The target was a DUF6950 domain-containing protein from Labrys, and the starting design was a nanobody, numbered here sequentially along its chain.

Target sequence: MTRLEGWESALFEALAPHMAAPFAWGASDCFLMAMDAMRAVTGEDPYGEHRGRYKTAAGAMKRIRGKGFRDLEGAMDAICERVIPSLARRGDIVSLMADDGIALGVVVGDGILCKAPAGIQINPLWTALHAWRVG

Starting nanobody: EVQLVESGGGTVQPGGSLRLSCEVSGTDFRIFLMGWDRQAPGKQRELVATILSSGTTYYADSVKGRFAISRDKDKNTVYLEMNNLKPEDTAVYYCDVFALPRTNYVLSRSWGQGTQVTVSS

The predicted pose of the binder on its target:
Amino acid sequence: MTRLEGWESALFEALAPHMAAPFAWGASDCFLMAMDAMRAVTGEDPYGEHRGRYKTAAGAMKRIRGKGFRDLEGAMDAICERVIPSLARRGDIVSLMADDGIALGVVVGDGILCKAPAGIQINPLWTALHAWRVG
Amino acid sequence: EVQLVESGGGTVQPGGSLRLSCEVSGTDFRIFLMGWDRQAPGKQRELVATILSSGTTYYADSVKGRFAISRDKDKNTVYLEMNNLKPEDTAVYYCDVFALPRTNYVLSRSWGQGTQVTVSS
């Protein structure tokens, strides 16, 4: 997949509602924030069918496993190439350890934007476990 | 660098009202999201209310109908009107701002020093 012209502005327009709204599984969570970022950057939306289709962490994982993936990292491996985390750039997606296990985040400037039940966080880039090149 | 000054905290009786304000200053930033978080003793910081540059607002369920967020369009100032205050609203309230420099897309987030709100008889 290839980045769209104007992707820099589109990325932050897609992230803004997630940054402002309270956490809600199936509406504004780490997976949907990452997928909305990917759609803004590339126009591709490979997991768009899941929006609004689950209400819990367990429901989210059931849908991922129903597609044949072990976890969120497996879902990312199916659509993007891995890069070394220190080489991740703005608009790339990373995994990181959260309280409830592996979560996805979006690289923004010098940090990782994360959406968790406790709210929005910007974590240091060195906290990334794995990274995927978007576009 | 974005600079934040919160004011308006204090001690009030249950059922009382307070108005928090946060004045944002600094060099050459585009402010696209402003809001308020709070942290009660022994609890995690939580979102209270946010306002986008478009004027769209969001609220935590625990404050809907009691709190109102607004901004001054001519200044980078955000307000939180807190009505019908309850003991569980006791916390340090932080102004929370997301900004982009006018010259690039390096996202920055700033919190103020916090203002204490205490609701007790």

The nanobody sat across a target helix and the loops and strands beside it. Its CDR1 residues Phe32 and Leu33, with Thr50, Leu52 and Tyr58 of CDR2, covered the target's Ala16, Met19 and Ala20 and reached the loop at Ala21 and Pro22. CDR3 lay against the target's Phe12, Met19, Arg90, Val108 and Ile122, in a largely hydrophobic interface. All structures and effects on binding described here were computational predictions, presumably reasonable but never measured.

## Variant 1: L33V

L33V, in CDR1, ranked far higher than the starting design and became the working design. Leu33 had touched the target's Met19 and Ala20, whereas valine met Ala16 and Ala20. The binder also gained a salt bridge from Arg30 to target Glu13, a contact from Leu52 to target Pro17, and a backbone hydrogen bond from Leu107 to target Val108, while Phe32 left target Met19. The shorter side chain probably let the nanobody settle closer to the helix.

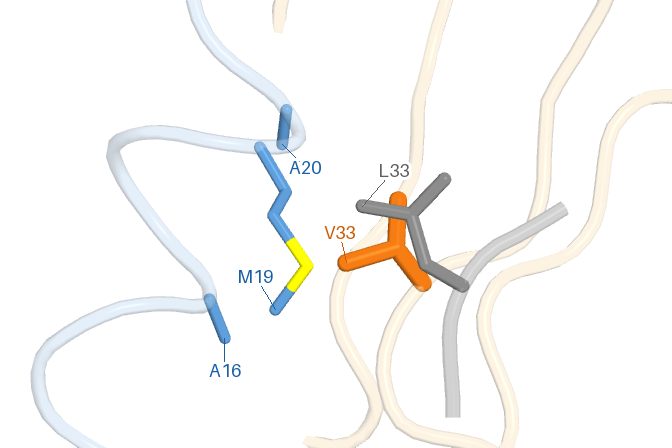
L33V beside target Ala16, Met19 and Ala20, with the old side chain gray, the new one orange and target residues blue. In every panel, a dashed line is a polar contact in that particular model; the discussion ignores those that don't recur across predictions.

## Variant 2: R30E/V33L

R30E/V33L ranked far lower than the working design. Glu30 lost the salt bridge to the like-charged target Glu13, and restoring Leu33 undid the other contact changes of variant 1. That reversal could explain the drop by itself, so the cost of R30E remained uncertain.

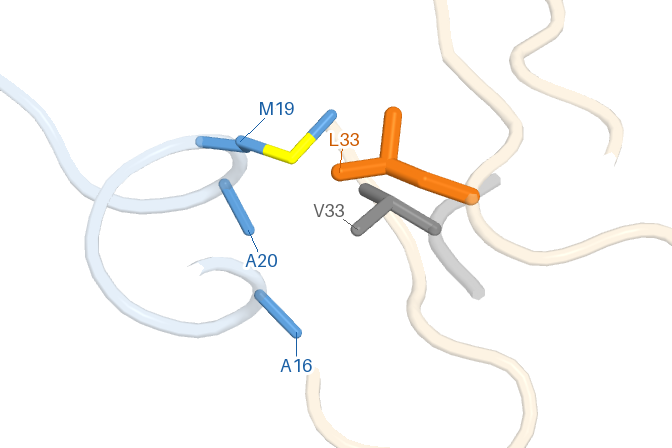
V33L beside target Ala16, Met19 and Ala20.

## Variant 3: R109M

R109M, in CDR3, was predicted to impair binding. The binder's Arg109 had hydrogen-bonded to the backbone of target Ile120, while methionine only grazed that strand. An exposed backbone carbonyl needs a donor, which methionine's side chain lacks, and this likely explained the loss.

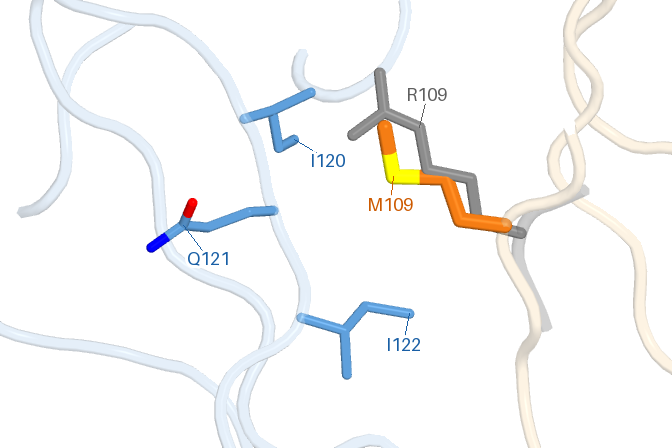
R109M beside target Ile120, Gln121 and Ile122.

## Variant 4: Y105L/S108R

The CDR3 pair Y105L/S108R outperformed the working design in silico and replaced it. Leu105 kept the tyrosine's contact with target Arg90 and added a hydrogen bond to it through its own backbone. The binder's Ser108 had lacked a consistent partner, but arginine formed a salt bridge with target Asp110. Binder Val33 also reached target Met19. Either substitution, or both, could have supplied the gain.

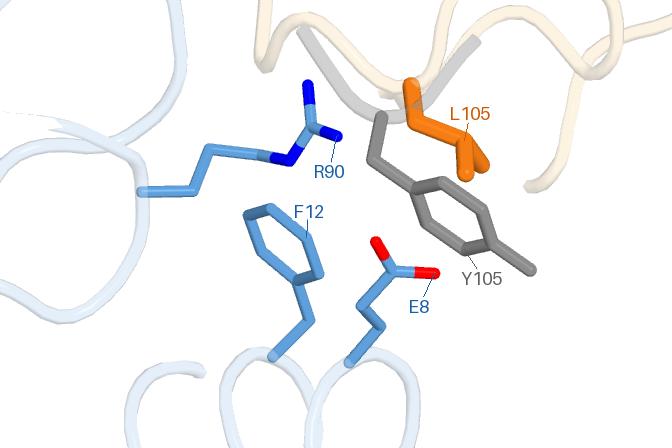
Y105L beside target Glu8, Phe12 and Arg90.

## Variant 5: V33I/Y58M

V33I/Y58M ranked far worse. Ile33 lost target Ala20, and Met58 traded target Pro22 for Pro17. The binder's Arg30 salt bridge and the contact between its Leu52 and target Pro17 also disappeared. This echoed the pattern with Leu33 and hinted at crowding, although losing the aromatic ring at 58 may have mattered as much.

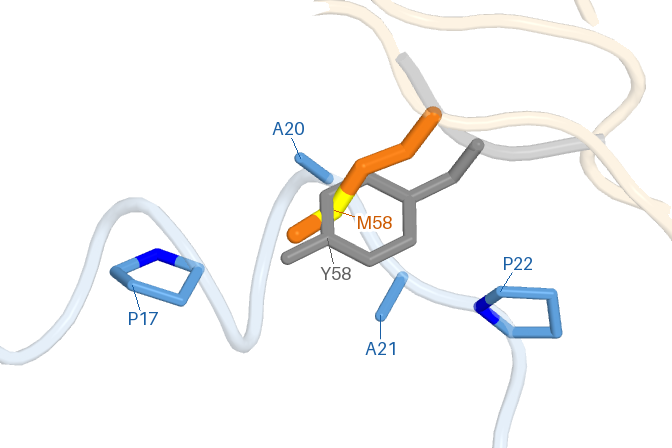
Y58M beside target Pro17, Ala20, Ala21 and Pro22.

## Variant 6: T103R

With T103R, the ranking stayed about the same, and the working design was kept. Neither residue at this CDR3 position made lasting contact with the target, so the added charge apparently had nothing to pair with.

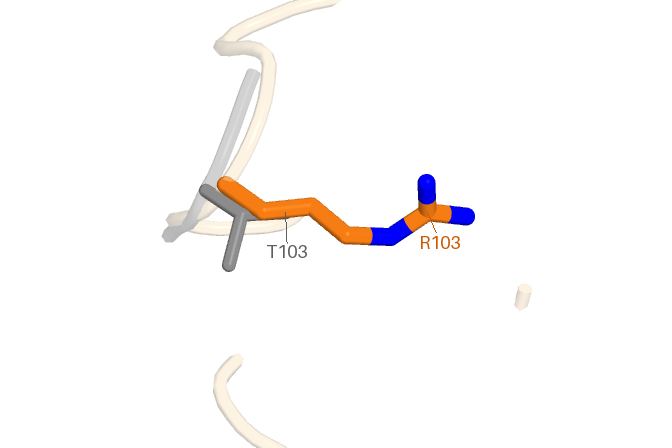
T103R, with no target residue close enough to be drawn.

## Variant 7: T56E

T56E, in CDR2, also ranked about level and was not adopted. Neither threonine nor glutamate engaged the target consistently, a reminder that a CDR residue need not belong to the interface.

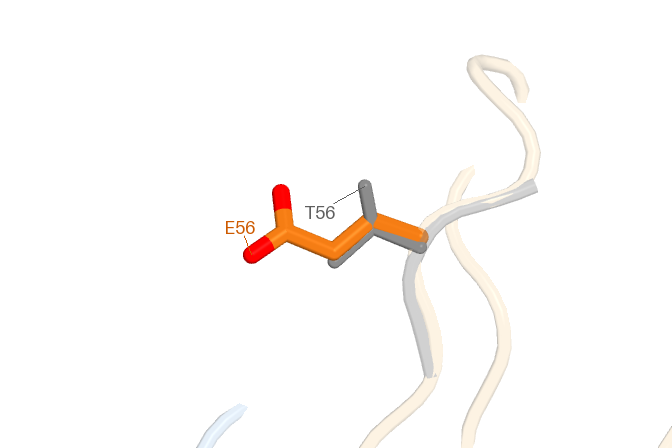
T56E, with no target residue near enough to show.

## Variant 8: Y58T/Y59W

Y58T/Y59W was predicted to destabilize the complex greatly. The binder's Tyr58 had spanned target Ala20, Ala21 and Pro22, but threonine reached only Ala21. Binder position 59 merely brushed target Pro22 with either side chain. Aromatic rings stack well against proline, making Y58T the likelier cause, though it was not tested alone.

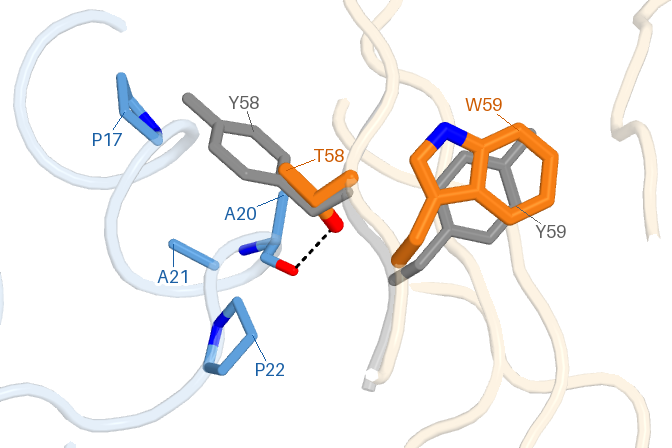
Y58T and Y59W beside target Pro17, Ala20, Ala21 and Pro22.

## Variant 9: F32L/L107K

F32L/L107K underperformed in silico. Binder position 32 kept target Phe12 and exchanged Ala16 for Met19. Leu107 had nestled among target Phe12, Met19, Val108 and Ile122, whereas lysine abandoned them and hydrogen-bonded to the backbone of target Ile120.

CDR3 rearranged, with Leu105 taking over the contacts to target Phe12 and Met19 and the backbone bond to Val108. The hydrogen bond to target Arg90 and the salt bridge to Asp110 were lost. A charge probably suited this hydrophobic pocket poorly, but the pair alone could not establish that.

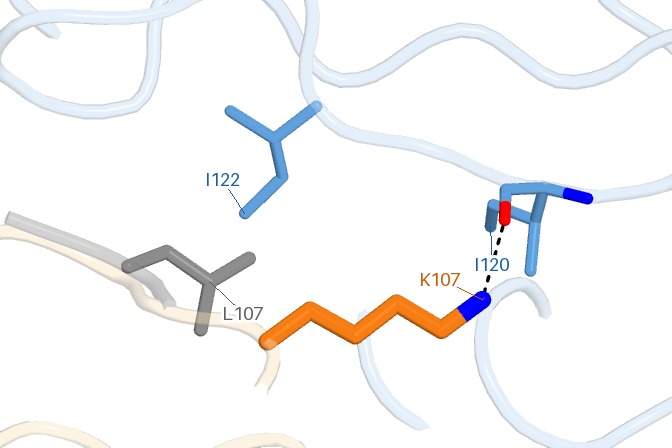
L107K beside target Ile120 and Ile122, with the old binder laid onto the new pose.

## Variant 10: L107I

L107I ranked far lower. Isoleucine still touched target Phe12, Met19 and Val108, but lost Ile122 and the backbone bond to Val108. Contacts from the binder's Arg30, Val33 and Leu52 to the helix were lost too. Isoleucine matches leucine in size but branches nearer the backbone, so the pocket appeared to select for shape as well as hydrophobicity.

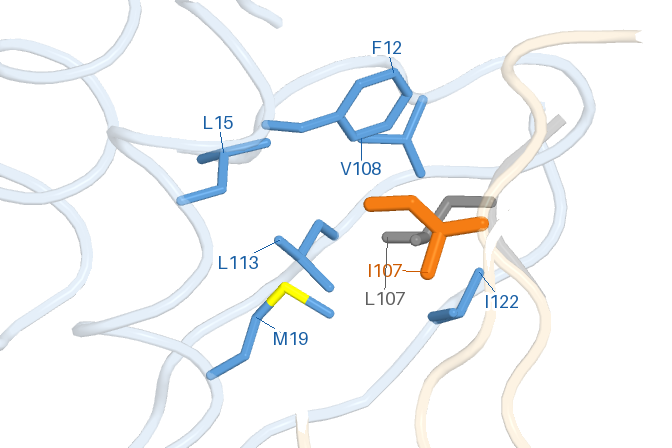
L107I among target Phe12, Leu15, Met19, Val108, Leu113 and Ile122.

## Variant 11: L52Y

L52Y, in CDR2, ranked far worse. The binder's Leu52 had rested on target Ala16, Pro17 and Ala20. With tyrosine, the nanobody could not be placed reliably, so its contacts were unknown. The ring was plausibly too bulky for this close approach to the helix.

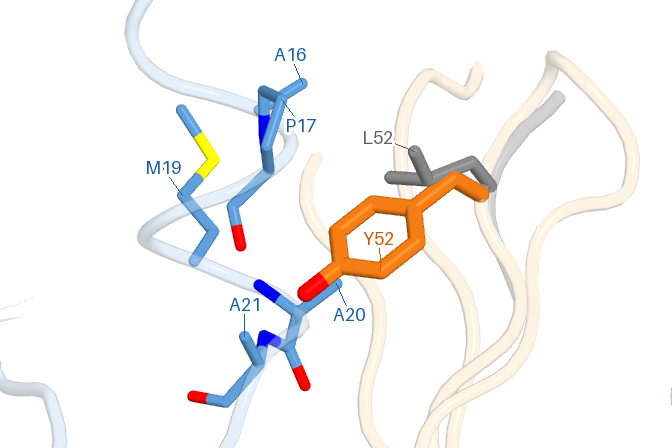
L52Y beside target Ala16, Pro17, Met19, Ala20 and Ala21, with the variant laid onto the earlier design's pose.

## Variant 12: L105G

L105G performed about the same in silico, so leucine stayed. Glycine gave up the side-chain contact with target Arg90 but retained the backbone hydrogen bond to it. The leucine side chain therefore seemed to contribute little.

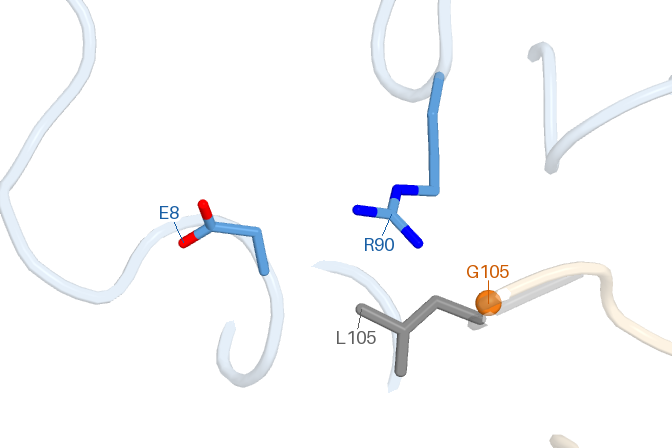
L105G beside target Glu8 and Arg90.

## Variant 13: L52T

L52T left the ranking essentially unchanged and was not carried forward. Threonine only skimmed target Ala16 and Ala20 and lost Pro17. Together with L52Y, this suggested that avoiding bulk at binder position 52 mattered more than making extensive contact.

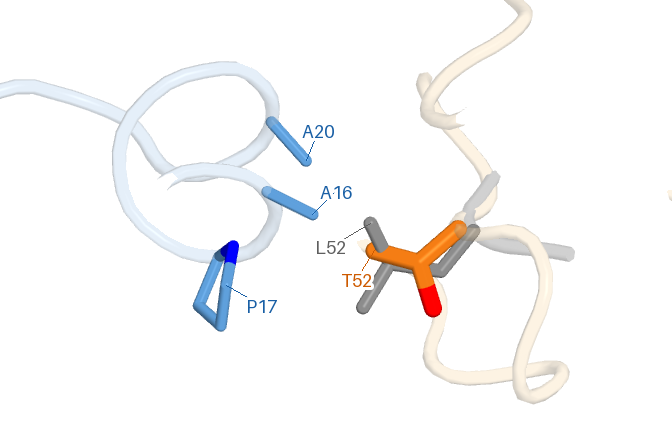
L52T beside target Ala16, Pro17 and Ala20.

## Variant 14: T50L/F98L

T50L/F98L was predicted to impair binding severely. The binder's Thr50 had hydrogen-bonded to the backbone of target Ala20, and its Phe98 had lain against target Met19, Ile120 and Ile122. No dependable pose emerged for the variant. Losing the hydroxyl, shrinking the aromatic side chain, or both could have been responsible.

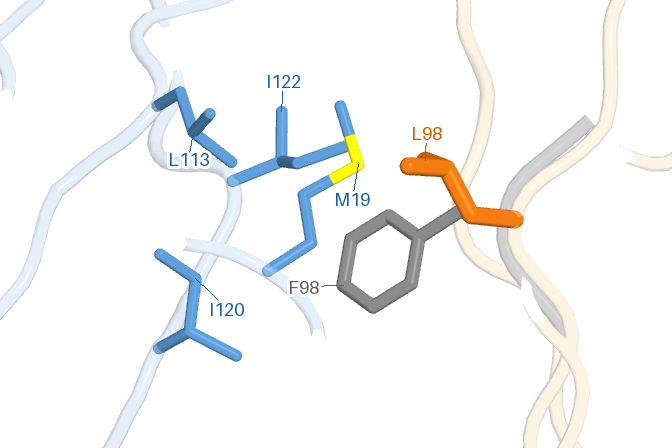
F98L beside target Met19, Leu113, Ile120 and Ile122, with the variant laid onto the earlier design's pose.

## Variant 15: L107W

L107W underperformed the working design by a wide margin in silico. Like isoleucine, tryptophan kept target Phe12, Met19 and Val108 but lost Ile122 and the backbone bond. The neighboring binder residues Val106 and Arg108 also parted from target Gly109 and Asp110, respectively, as though the large ring had pushed CDR3 outward.

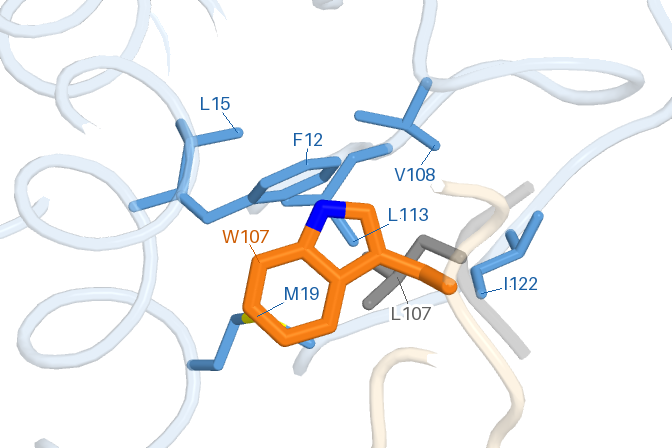
L107W among target Phe12, Leu15, Met19, Val108, Leu113 and Ile122.

## Variant 16: L52G/Y58F

L52G/Y58F ranked lower. Gly52 no longer engaged the helix, and binder Val33 lost target Ala16, while Phe58 preserved the tyrosine's contacts with target Ala20, Ala21 and Pro22. Glycine may have removed too much where threonine had sufficed, although a role for the missing tyrosine hydroxyl could not be excluded.

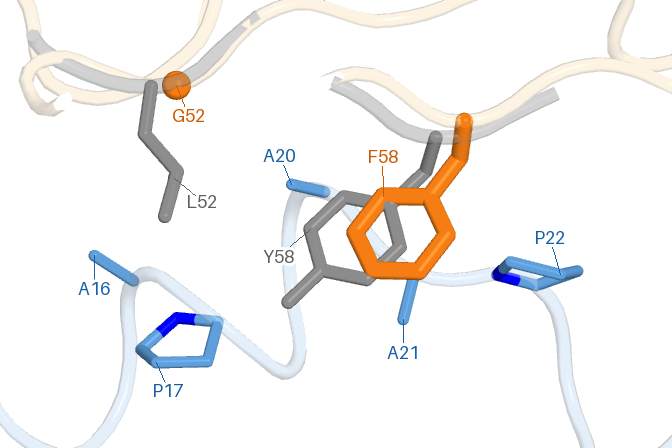
Y58F and L52G beside target Ala16, Pro17, Ala20, Ala21 and Pro22.

## Variant 17: F32L

F32L alone was predicted to improve binding and became the working design. Leucine again kept target Phe12 and exchanged Ala16 for Met19, and the binder's Asn104 gained a backbone hydrogen bond to target Arg90. The smaller, more flexible side chain may have fitted better between Phe12 and Met19. This result also pointed to L107K as the liability in variant 9.

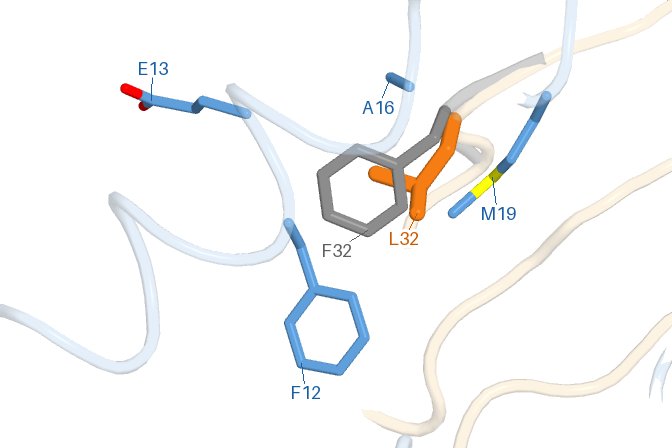
F32L beside target Phe12, Glu13, Ala16 and Met19.

## Variant 18: L107Y

L107Y ranked far below the new working design. Tyrosine retained target Phe12 and Met19 but lost Val108, Leu113, Ile122 and the backbone bond. The binder's Asn104 and Leu105 both lost their hydrogen bonds to target Arg90. Once more, an aromatic ring seemed unable to sit where leucine had.

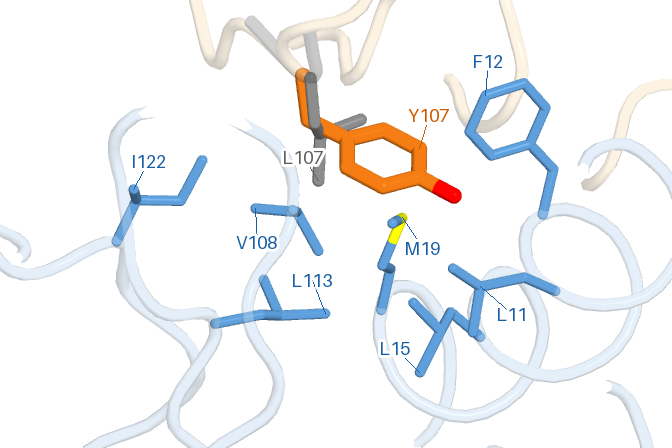
L107Y among target Leu11, Phe12, Leu15, Met19, Val108, Leu113 and Ile122.

## The final design

The best design overall was variant 17, carrying F32L/L33V/Y105L/S108R. It ranked far higher than the start, and its interface was predicted with confidence.

Final nanobody: EVQLVESGGGTVQPGGSLRLSCEVSGTDFRILVMGWDRQAPGKQRELVATILSSGTTYYADSVKGRFAISRDKDKNTVYLEMNNLKPEDTAVYYCDVFALPRTNLVLRRSWGQGTQVTVSS

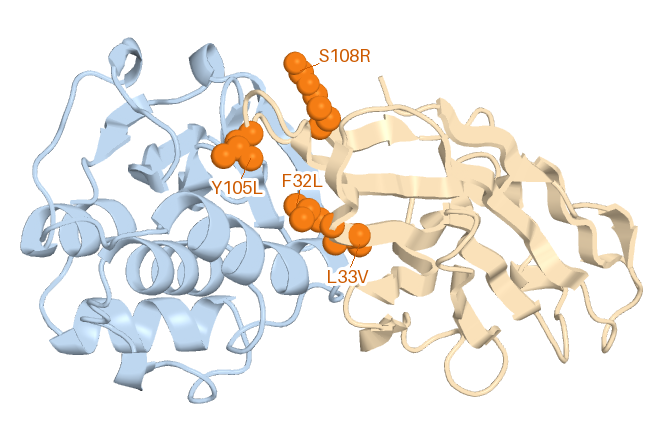
The final complex, with the target pale blue, the binder pale orange and side chains that differ from the start as orange spheres.

## What the target wanted

The predictions favored leucine at binder position 107, filling the pocket of target Phe12, Met19, Val108, Leu113 and Ile122 while its backbone bonded to Val108. Along the target helix, they favored compact side chains: leucine at binder position 32, valine at 33, and leucine or threonine at 52. They also supported keeping the binder's Thr50, Phe98 and an aromatic ring at 58, though these were changed only in pairs.

Around this core, the favored polar contacts joined binder Arg109 to the backbone of target Ile120, the binder backbone at 104 and 105 to target Arg90, and, less certainly, binder Arg108 to target Asp110. Binder positions 56, 103 and 105 tolerated the single substitutions tried in the working design. The changes to avoid, by these predictions, were extra bulk at 33 or 52, loss of the hydrogen-bond donor at 109, and a charged, aromatic or beta-branched residue at 107.